# Designing a nanobody against Immunity protein 35

A methionine, set in a loop between a tyrosine and an arginine, is the most distinctive residue of this site on Immunity protein 35. The site also takes in a short hydrophobic strand, a bit of helix and several other loop segments. All structures here were modelled, and all binding outcomes were predicted from those models rather than measured.

Target sequence: MMIEARRAEYMRVIEIRATGCEGHAIVVSEYDWYGFLANIKGDLYEPHFGSDDRVFVTIGRGTLSSVETDPESWQFFVSAVKATLFDNLPEPLESWQNARTLKELGQQRMRRLWRAPDTR

Starting nanobody: QVQLVESGGGLVQPGGSLRLSCAASRSLDPIIIAGWYRQAPGKERESVASHNDDGDTYYADSVKGRFTISRDNAKNTVYLQMNSLKPEDTAVYYCTTVFRFTNRLSWGQGTQVTVSS

Modelled complex:
């Protein structure tokens, strides 16, 4: 169950969910989102580890809602955050992005840049 | 469950002021993020201002220095003070909120602001 995030179209917030858990998305401010990413990059964030390989991720102050994922998906997300893949969520708005899609999108953008027609 | 009711819109001359209010009726669920967006006829919706519990505040460049978002937590009410109004500010204004326990975007039905001489 990969962690996914997107920008909301009409409010400056980030929505976060795990794949297949669409009813459990949480909503955070951009400030809390970037603080969360920074804490992961600095090894200052630790999720709650539950029974039966459940990992509960909370973001921001004041919310009781969490995203439920698994240890492997959590580690994959942490690696992607440290690789700055989540630093600039792409347009179009409302598009859900996970570590795999963001990596592929970055590679596609690099290929387009290097395919410039010639060196004339 | 929670109903958001905007008020305070109307017709005002350029350079005038209005104060929009948005009340969350009879809610025990505190607001943790508050915001305003607007939509003019034939145009896309635009985020105007937002404010969260830790004091982080955003304003669109077109309104910085003229608009101020605030809220009264005891009344679960969000405000937008709009000063030095311009014809470009003419739009329907919607308040948006995220509540602590529900953690979902909520919005009202909007209030019309018209700036015209």
């Amino acid at each position: 169950m990969m962690i996914e995030a997107r920008r909301a179209e009409y409010m400056r917030v980030i929505e976060i969910r795990a794949t297949g858990c669409e009813g459990h998305a949480i909503v955070v401010s951009e400030y809390d989102w970037y603080g969360f990413l920074a804490n992961i990059k600095g090894d200052l964030y630790e999720p709650h580890f539950g029974s039966d390989d459940r990992v509960f991720v909370t973001i921001g102050r004041g919310t009781l809602s969490s995203v439920e994922t698994d240890p492997e998906s959590w580690q994959f997300f942490v690696s992607a955050v440290k690789a700055t893949l989540f630093d600039n969520l792409p347009e179009p708005l409302e598009s859900w992005q996970n570590a795999r899609t963001l990596k592929e999108l970055g590679q596609q953008r690099m290929r387009r840049l290097w395919r410039a027609p010639d060196t004339r | 469950q929670v109903q958001l009711v905007e008020s305070g819109g109307g017709l005002v001359q350029p350079g005038g002021s209005l104060r929009l209010s948005c009340a969350a009726s009879r809610s025990l669920d505190p607001i943790i993020i508050a915001g305003w967006y607007r939509q003019a006829p034939g145009k896309e919706r635009e985020s105007v201002a937002s404010h969260n519990d830790d004091g982080d505040t955003y304003y669109a460049d077109s309104v910085k220095g003229r608009f101020t978002i605030s809220r009264d937590n005891a009344k679960n009410t969000v405000y937008l003070q709009m000063n030095s109004l311009k014809p470009e500010d003419t739009a329907v204004y919607y308040c948006t909120t995220v509540f602590r326990f529900t953690n979902r975007l909520s919005w009202g039905q909007g209030t019309q602001v018209t700036v015209s001489s």

Numbering is sequential along each chain and follows no antibody scheme. Every substitution was in the binder, and each mutant was built on the running best, initially the starting nanobody.

## The CDR loops

The first mutant combined Pro30Asp in CDR1 with Asp54Phe in CDR2. The starting nanobody had no reliable placement on the target, so neither old residue had assignable contacts. Carrying both substitutions, the nanobody was probably a weaker binder than the running best. Its placement stayed uncertain, leaving no structural explanation.

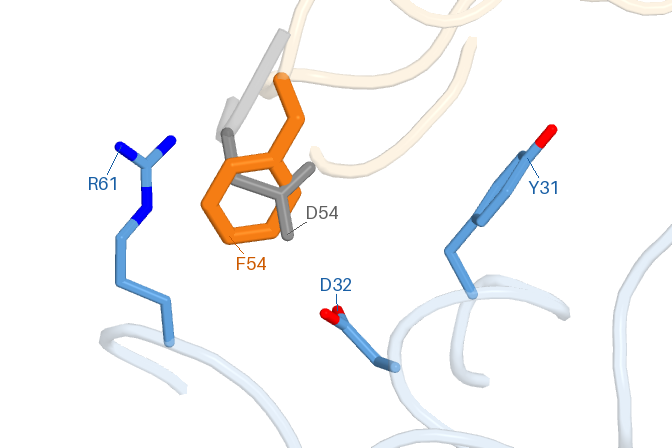
Asp54Phe, with the old side chain in gray, the new one in orange, and target Tyr31, Asp32 and Arg61 in blue. Here and below, any dashes link polar atoms that lie close in one sampled model; only those that persist from model to model count as bonds in the text.

Asp54Leu and Arg100Asn each removed a charge, again from residues without known partners. The pair was expected to weaken the complex. No dependable binding mode emerged, so the models could not say why.

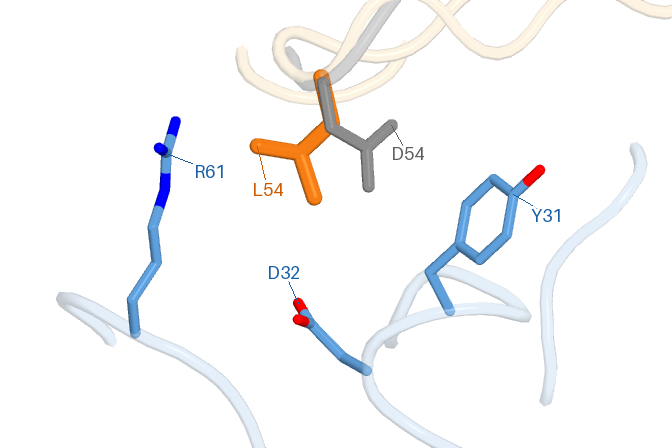
Asp54Leu near target Tyr31, Asp32 and Arg61, with the old binder laid onto the new pose.

Pro30Asp was then paired with Asn103Arg in CDR3, putting charges on previously neutral positions. Versus the running best, this variant was probably the weaker binder. It too lacked a trustworthy pose. Proline restricts a loop's motion, so losing it may have carried a cost, but Pro30Asp was never tested alone.

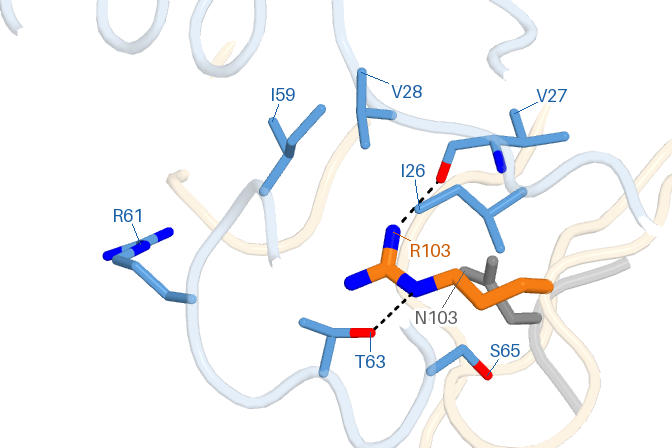
Asn103Arg with target Ile26, Val27, Val28, Arg61 and Ser65.

Ile32Tyr put an aromatic ring and a hydroxyl into CDR1, while Asp54Asn turned a CDR2 acid into an amide. Neither old residue had defined contacts. Carrying these substitutions, the nanobody was probably a stronger binder, and it became the running best.

The model now settled on a pose. Binder Tyr32 lay against target Val28 and hydrogen-bonded to target Asp32 and the backbone of target Ser29, while binder Asn54 rested on target Tyr31. Tyrosine plausibly suited this spot because it can cover a hydrophobic side chain and reach polar groups beyond it. Removing an acid near target Asp32 may also have helped, though the two effects could not be separated.

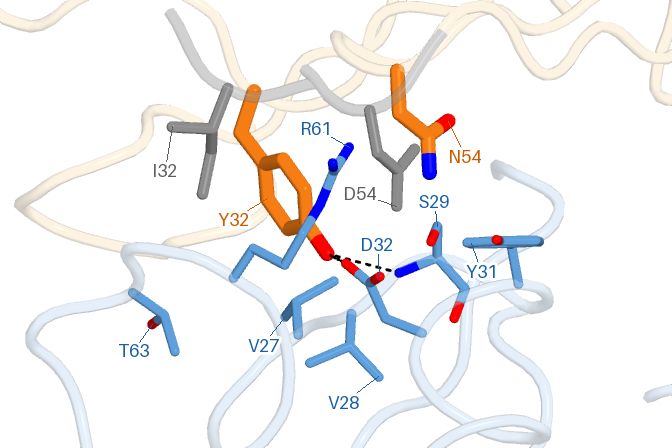
Ile32Tyr and Asp54Asn with target Val28, Ser29, Tyr31 and Asp32.

## The hydrophobic strand and the methionine loop

Tyr32Met and Asn103Tyr came next. Binder Tyr32 held the contacts just described, and binder Asn103 touched target Ile26, Val27 and Ser65, with a hydrogen bond to the Val27 backbone. The substitutions were expected to weaken the complex greatly, and the pose became uncertain. Methionine has no hydroxyl to reproduce tyrosine's hydrogen bonds, and a ring at 103 may have been too large to approach the strand as the small amide had.

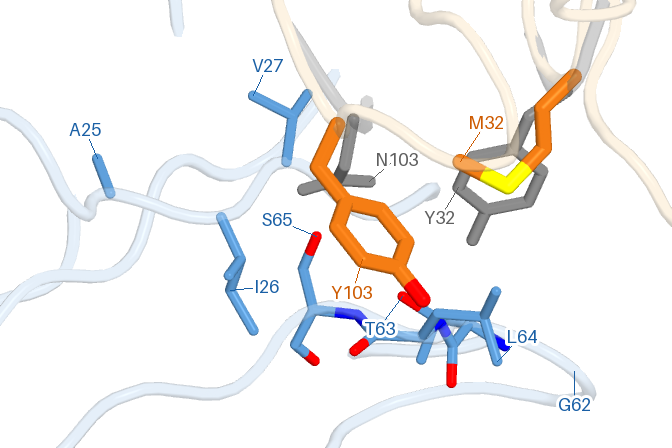
Asn103Tyr and Tyr32Met laid onto the earlier design's pose, with target Ile26, Val27, Thr63 and Ser65.

Val98Lys and Phe101Glu changed CDR3 residues that had leaned on target Val27 and Leu64, respectively. Versus the running best, this mutant was probably the weaker binder, and it could not be placed reliably. The likely trouble was that charged groups pay to shed water and get little back from hydrophobic partners.

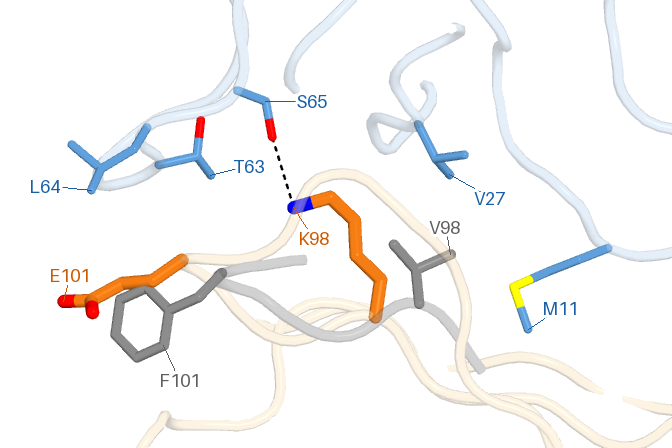
Val98Lys and Phe101Glu with target Met11, Val27 and Leu64.

Ser50Trp was combined with Thr96Ser. Binder Ser50 had only grazed target Arg12, while binder Thr96 had sat against target Tyr10 and Met11. With this pair, the nanobody was probably a stronger binder, and both substitutions were carried forward.

Trp50 covered target Met11 and Arg12, whereas Ser96 hardly reached Met11. Elsewhere, binder Asn54 traded its contact with target Tyr31 for a hydrogen bond to target Arg61, and the binder's Thr57 backbone bonded to that tyrosine. These gains may have outweighed a lost salt bridge between binder Arg45 and target Glu9, and the approach of binder Asp56 to the like-charged target Asp32.

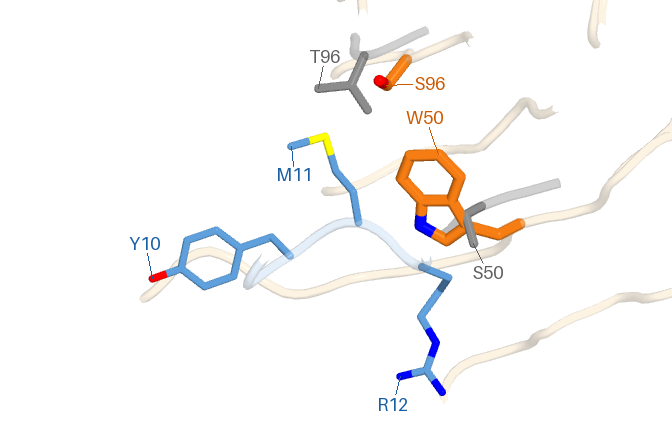
Ser50Trp and Thr96Ser with target Tyr10, Met11 and Arg12.

## The helix and the loop facing CDR3

Tyr32Asp and Tyr58Leu replaced two binder tyrosines. The first had bridged target Val28, Ser29 and Asp32, and the second had lain against target Arg12 and Tyr31. The change was expected to weaken the complex severely, and no convincing pose remained. An aspartate at binder position 32 would face the target's own Asp32, so repulsion may have compounded the loss of both rings.

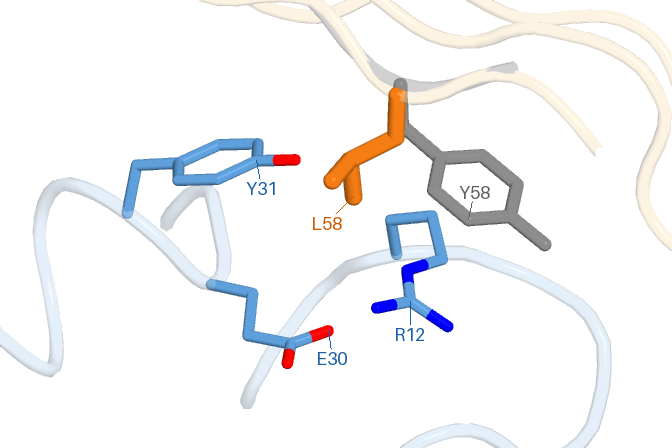
Tyr58Leu laid onto the earlier design's pose, with target Arg12, Glu30 and Tyr31.

In CDR3, Arg100Tyr was paired with Phe101Tyr. Binder Arg100 had contacted target Arg61 and Gly62 and hydrogen-bonded to the Arg61 backbone, while binder Phe101 had touched target Leu64. Against the running best, this variant was probably the weaker binder. Tyr101 still met target Leu64, but Tyr100 kept only the contact with target Gly62. That suggested arginine's long, flexible hydrogen-bond donor was the more important loss.

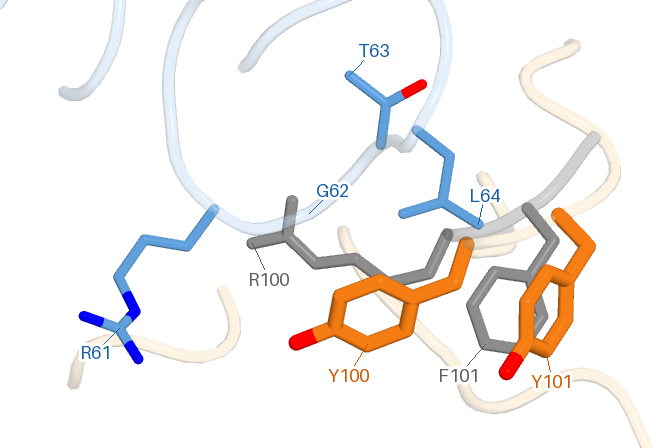
Arg100Tyr and Phe101Tyr with target Arg61, Gly62, Thr63 and Leu64.

Asp53Tyr altered a binder residue that had merely brushed target Arg61, and Asn103His altered the one bonded to the backbone of target Val27. Carrying both, the nanobody was probably a far weaker binder, and its placement became unreliable. Histidine may have been unable to match the amide's geometry at the strand. That would fit the poor showing of arginine and tyrosine at 103, although each came with a second substitution.

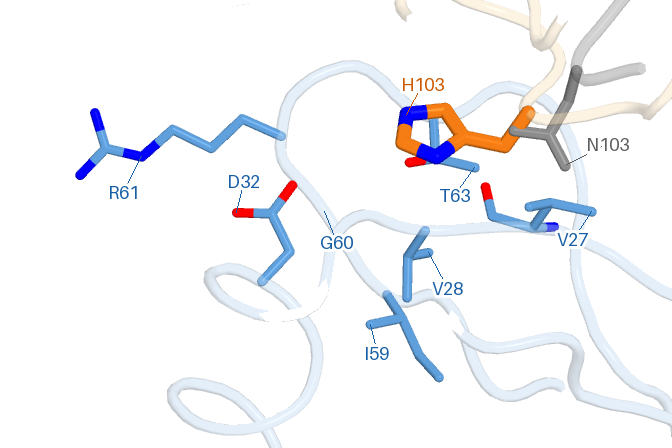
Asn103His with target Val27, Val28, Arg61 and Thr63.

## Around target Val28 and Ser29

Ile33Leu came with Tyr58Asp. Binder Ile33 had nestled among target Val13, Val28 and Ser29, and binder Tyr58 had covered target Arg12 and Tyr31. The pair was expected to weaken the complex. Leu33 no longer reached target Val13, Asp58 found no lasting partner, and binder Asn52 lost its hydrogen bond to target Ser29. New hydrogen bonds formed elsewhere, but apparently did not repay these losses.

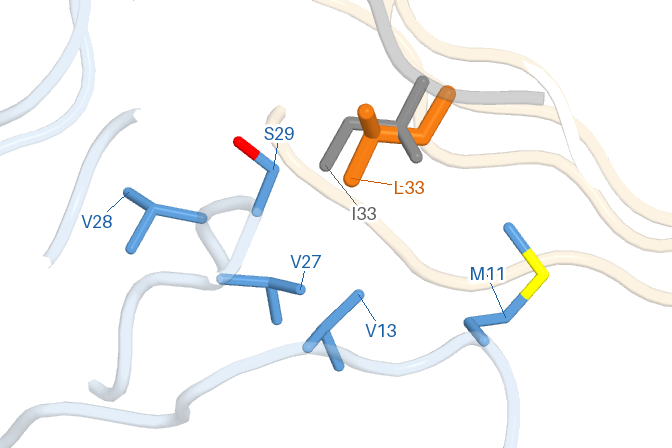
Ile33Leu with target Met11, Val13, Val28 and Ser29.

Tyr32Arg and Tyr58Gln revisited the binder tyrosines lying on target Val28 and Arg12, respectively. Versus the running best, this mutant was probably much the weaker binder, and it had no settled pose. Arginine might seem a natural partner for target Asp32, but in this combination opposite charge was seemingly no replacement for rigid aromatic surfaces.

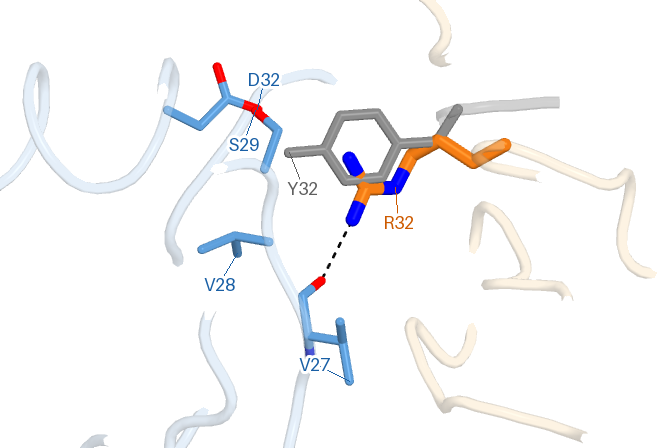
Tyr32Arg with target Val27, Val28, Ser29 and Asp32.

Tyr32Ile and Trp50Ser restored two starting residues, removing the rings that had covered target Val28 and the Met11–Arg12 pair. With these reversions, the nanobody was probably a far weaker binder. It could no longer be placed with confidence. Isoleucine is hydrophobic but has no side-chain hydrogen bonds to offer, and serine presumably left the methionine loop uncovered.

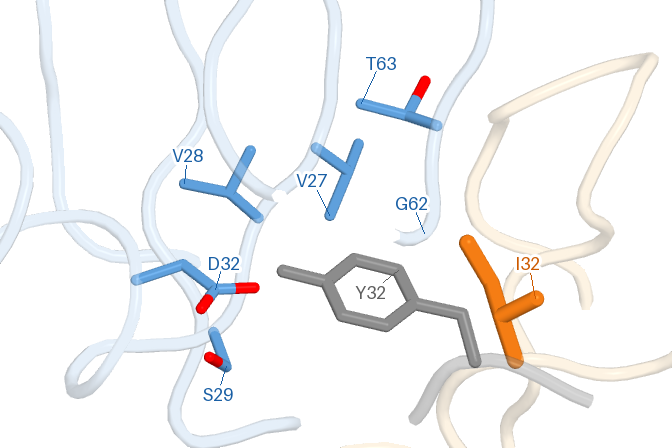
Tyr32Ile with target Val27, Val28, Ser29 and Asp32.

Tyr32Asn was tried with Ser96Thr. The tyrosine had bonded to target Ser29 and Asp32, while the serine had scarcely met target Met11. These substitutions were expected to weaken the complex greatly, and the pose was again indeterminate. Because Thr96 had been compatible with a defined pose earlier, Asn32 was the likelier cause, being polar but perhaps too short to span the same partners.

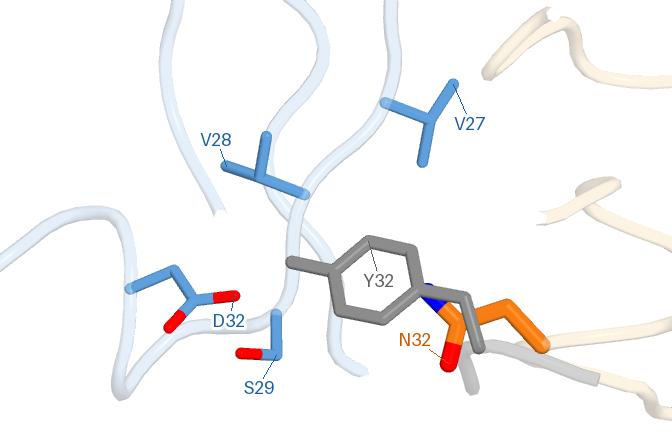
Tyr32Asn with target Val27, Val28, Ser29 and Asp32.

## CDR2 and the neighbouring loops

Trp50Thr, Asn52Pro and Phe101Leu were made together. Binder Trp50 had covered target Met11 and Arg12, binder Asn52 had hydrogen-bonded to target Ser29, and binder Phe101 had rested on target Leu64. Versus the running best, this variant was probably the stronger binder by a wide margin, and all three substitutions were kept.

The pose shifted. Thr50 hydrogen-bonded to the backbone of target Arg12, Pro52 sat against target Ser29, and the Leu101 backbone bonded to target Thr63 and the Leu64 backbone. Binder Tyr32 and Asn54 each gained a hydrogen bond to target Ser29, and binder Asp56 moved away from target Asp32. Smaller side chains at 50 and 101, along with a stiffer CDR2, may have let the nanobody seat more snugly, but no single substitution could take the credit.

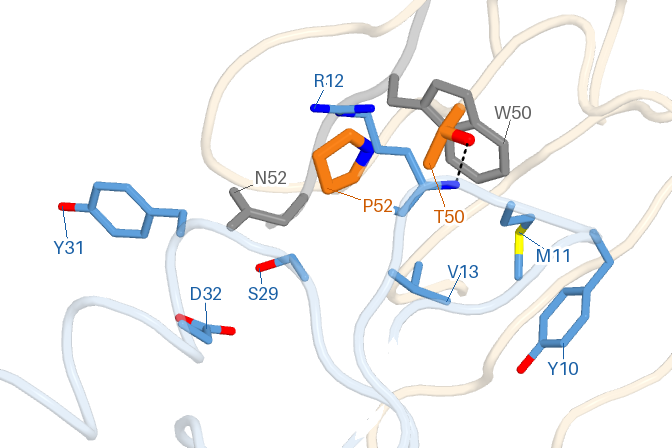
Trp50Thr and Asn52Pro with target Met11, Arg12, Ser29 and Tyr31.

Ala34Thr and Ser96Thr both lay by target Met11, which the alanine had grazed and the serine now contacted properly. Carrying these threonines, the nanobody was probably a stronger binder, and it became the running best. Contacts at both positions stayed much the same, although binder Thr50 now reached target Met11 and binder Tyr32 lost its newly gained bond to target Ser29. A closer fit around the methionine was plausible, but the contacts did not clearly explain the gain.

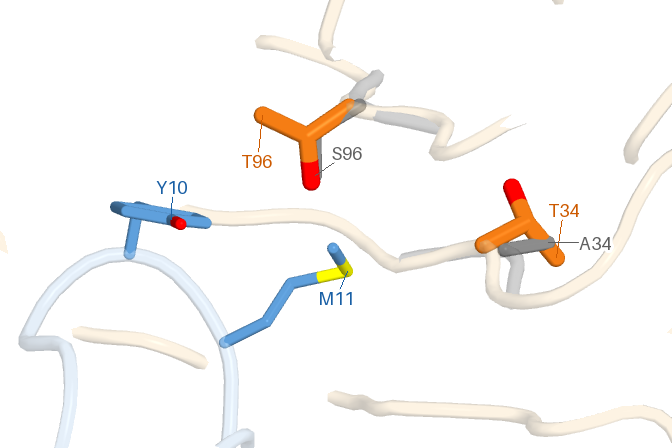
Ser96Thr and Ala34Thr with target Tyr10 and Met11.

Tyr32Gly accompanied Leu101Phe. Binder Tyr32 had engaged target Val28, Ser29 and Asp32, and binder Leu101 had paired backbone to backbone with target Leu64. The change was expected to weaken the complex substantially. Phe101 preserved that backbone bond, but Gly32 made no persistent contact, and binder Arg100 lost its hold on target Arg61, Gly62 and Thr63. Removing the tyrosine was the likeliest cause, though the larger ring at 101 could have disturbed its neighbour.

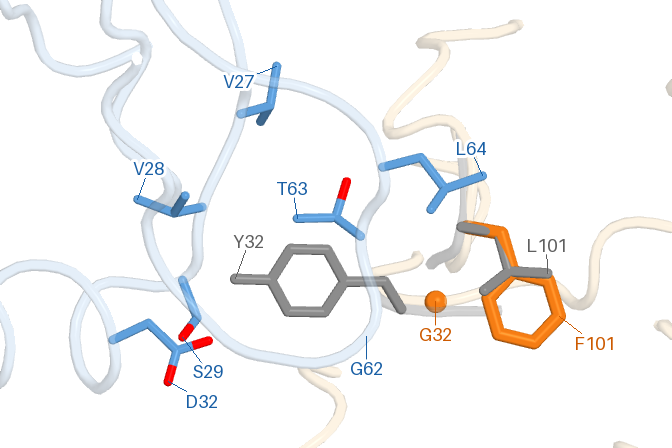
Leu101Phe and Tyr32Gly with target Val28, Ser29, Asp32 and Leu64.

Asn54Gln lengthened an amide that had hydrogen-bonded to target Ser29 and Asp32 and touched target Tyr31, while Thr96Ile enlarged a neighbour of target Met11. Versus the running best, this mutant was probably about as good a binder, and it was not carried forward. Gln54 stayed against target Tyr31 but lost the hydrogen bonds, whereas Ile96 reached target Tyr10 as well as Met11. Extra hydrophobic contact may have offset the polar losses.

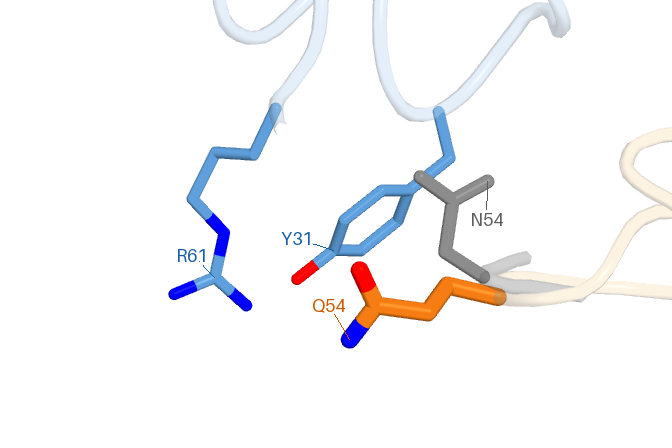
Asn54Gln near target Tyr31 and Arg61, with the old binder laid onto the new pose.

Thr50Ser, Pro52Asn and Asn54Asp returned CDR2 to its starting sequence. Between them, the outgoing residues had engaged target Met11, Arg12, Ser29, Tyr31 and Asp32. With all three reverted, the nanobody was probably a far weaker binder than the running best. Ser50 and Asn52 only skimmed target Arg12 and Ser29, and Asp54 touched target Tyr31 without the former hydrogen bonds. Unlike asparagine, a charged aspartate cannot donate a hydrogen bond to target Asp32, which may have added to the effect of looser packing.

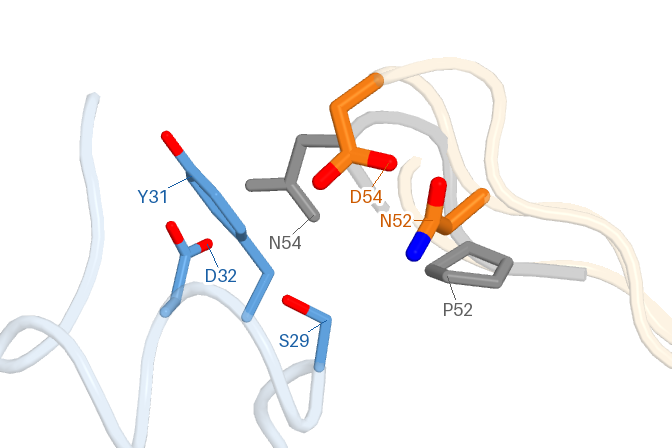
Asn54Asp and Pro52Asn with target Ser29, Tyr31 and Asp32.

## The whole interface

The overall best design was the mutant that introduced Ala34Thr and Ser96Thr. It differed from the start by Ile32Tyr, Ala34Thr, Ser50Thr, Asn52Pro, Asp54Asn and Phe101Leu, with position 96 back at its original threonine. Its interface was modelled confidently, and it was predicted to bind far better than the starting nanobody.

Final sequence: QVQLVESGGGLVQPGGSLRLSCAASRSLDPIYITGWYRQAPGKERESVATHPDNGDTYYADSVKGRFTISRDNAKNTVYLQMNSLKPEDTAVYYCTTVFRLTNRLSWGQGTQVTVSS

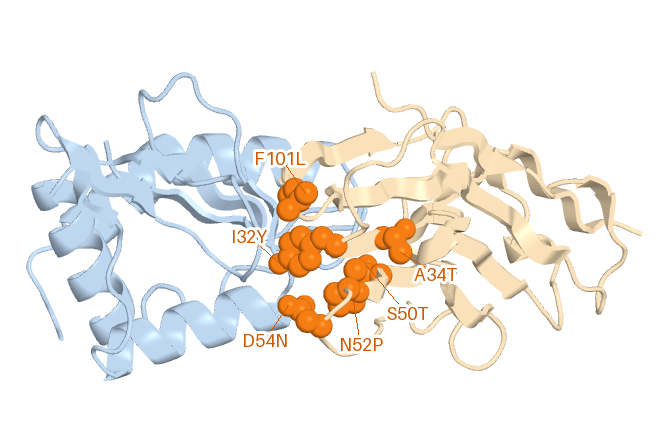
The final complex, with the target in pale blue, the binder in pale orange and side chains that differ from the start as orange spheres.

The predictions most consistently favored tyrosine at binder position 32, where one side chain covered target Val28 and hydrogen-bonded to target Ser29 and Asp32. Every mutant that replaced it fared far worse, although each carried another substitution. In CDR2, they favored the combination of a compact Thr50 against the methionine loop, Pro52 on target Ser29 and a neutral amide at 54, with Tyr58 retained over target Arg12.

Along the strand and around target Met11, the models preferred hydrophobic Ile33 and Val98, a small amide at 103 to meet the target backbone, and a modest uncharged residue at 96. Toward the target loop from Arg61 to Ser65, they favored Arg100 followed by backbone hydrogen bonds from Leu101 and Thr102. On these predictions, the things to avoid were charges facing target Val27 or Leu64, acids facing target Asp32, and bulky replacements for binder Asn103.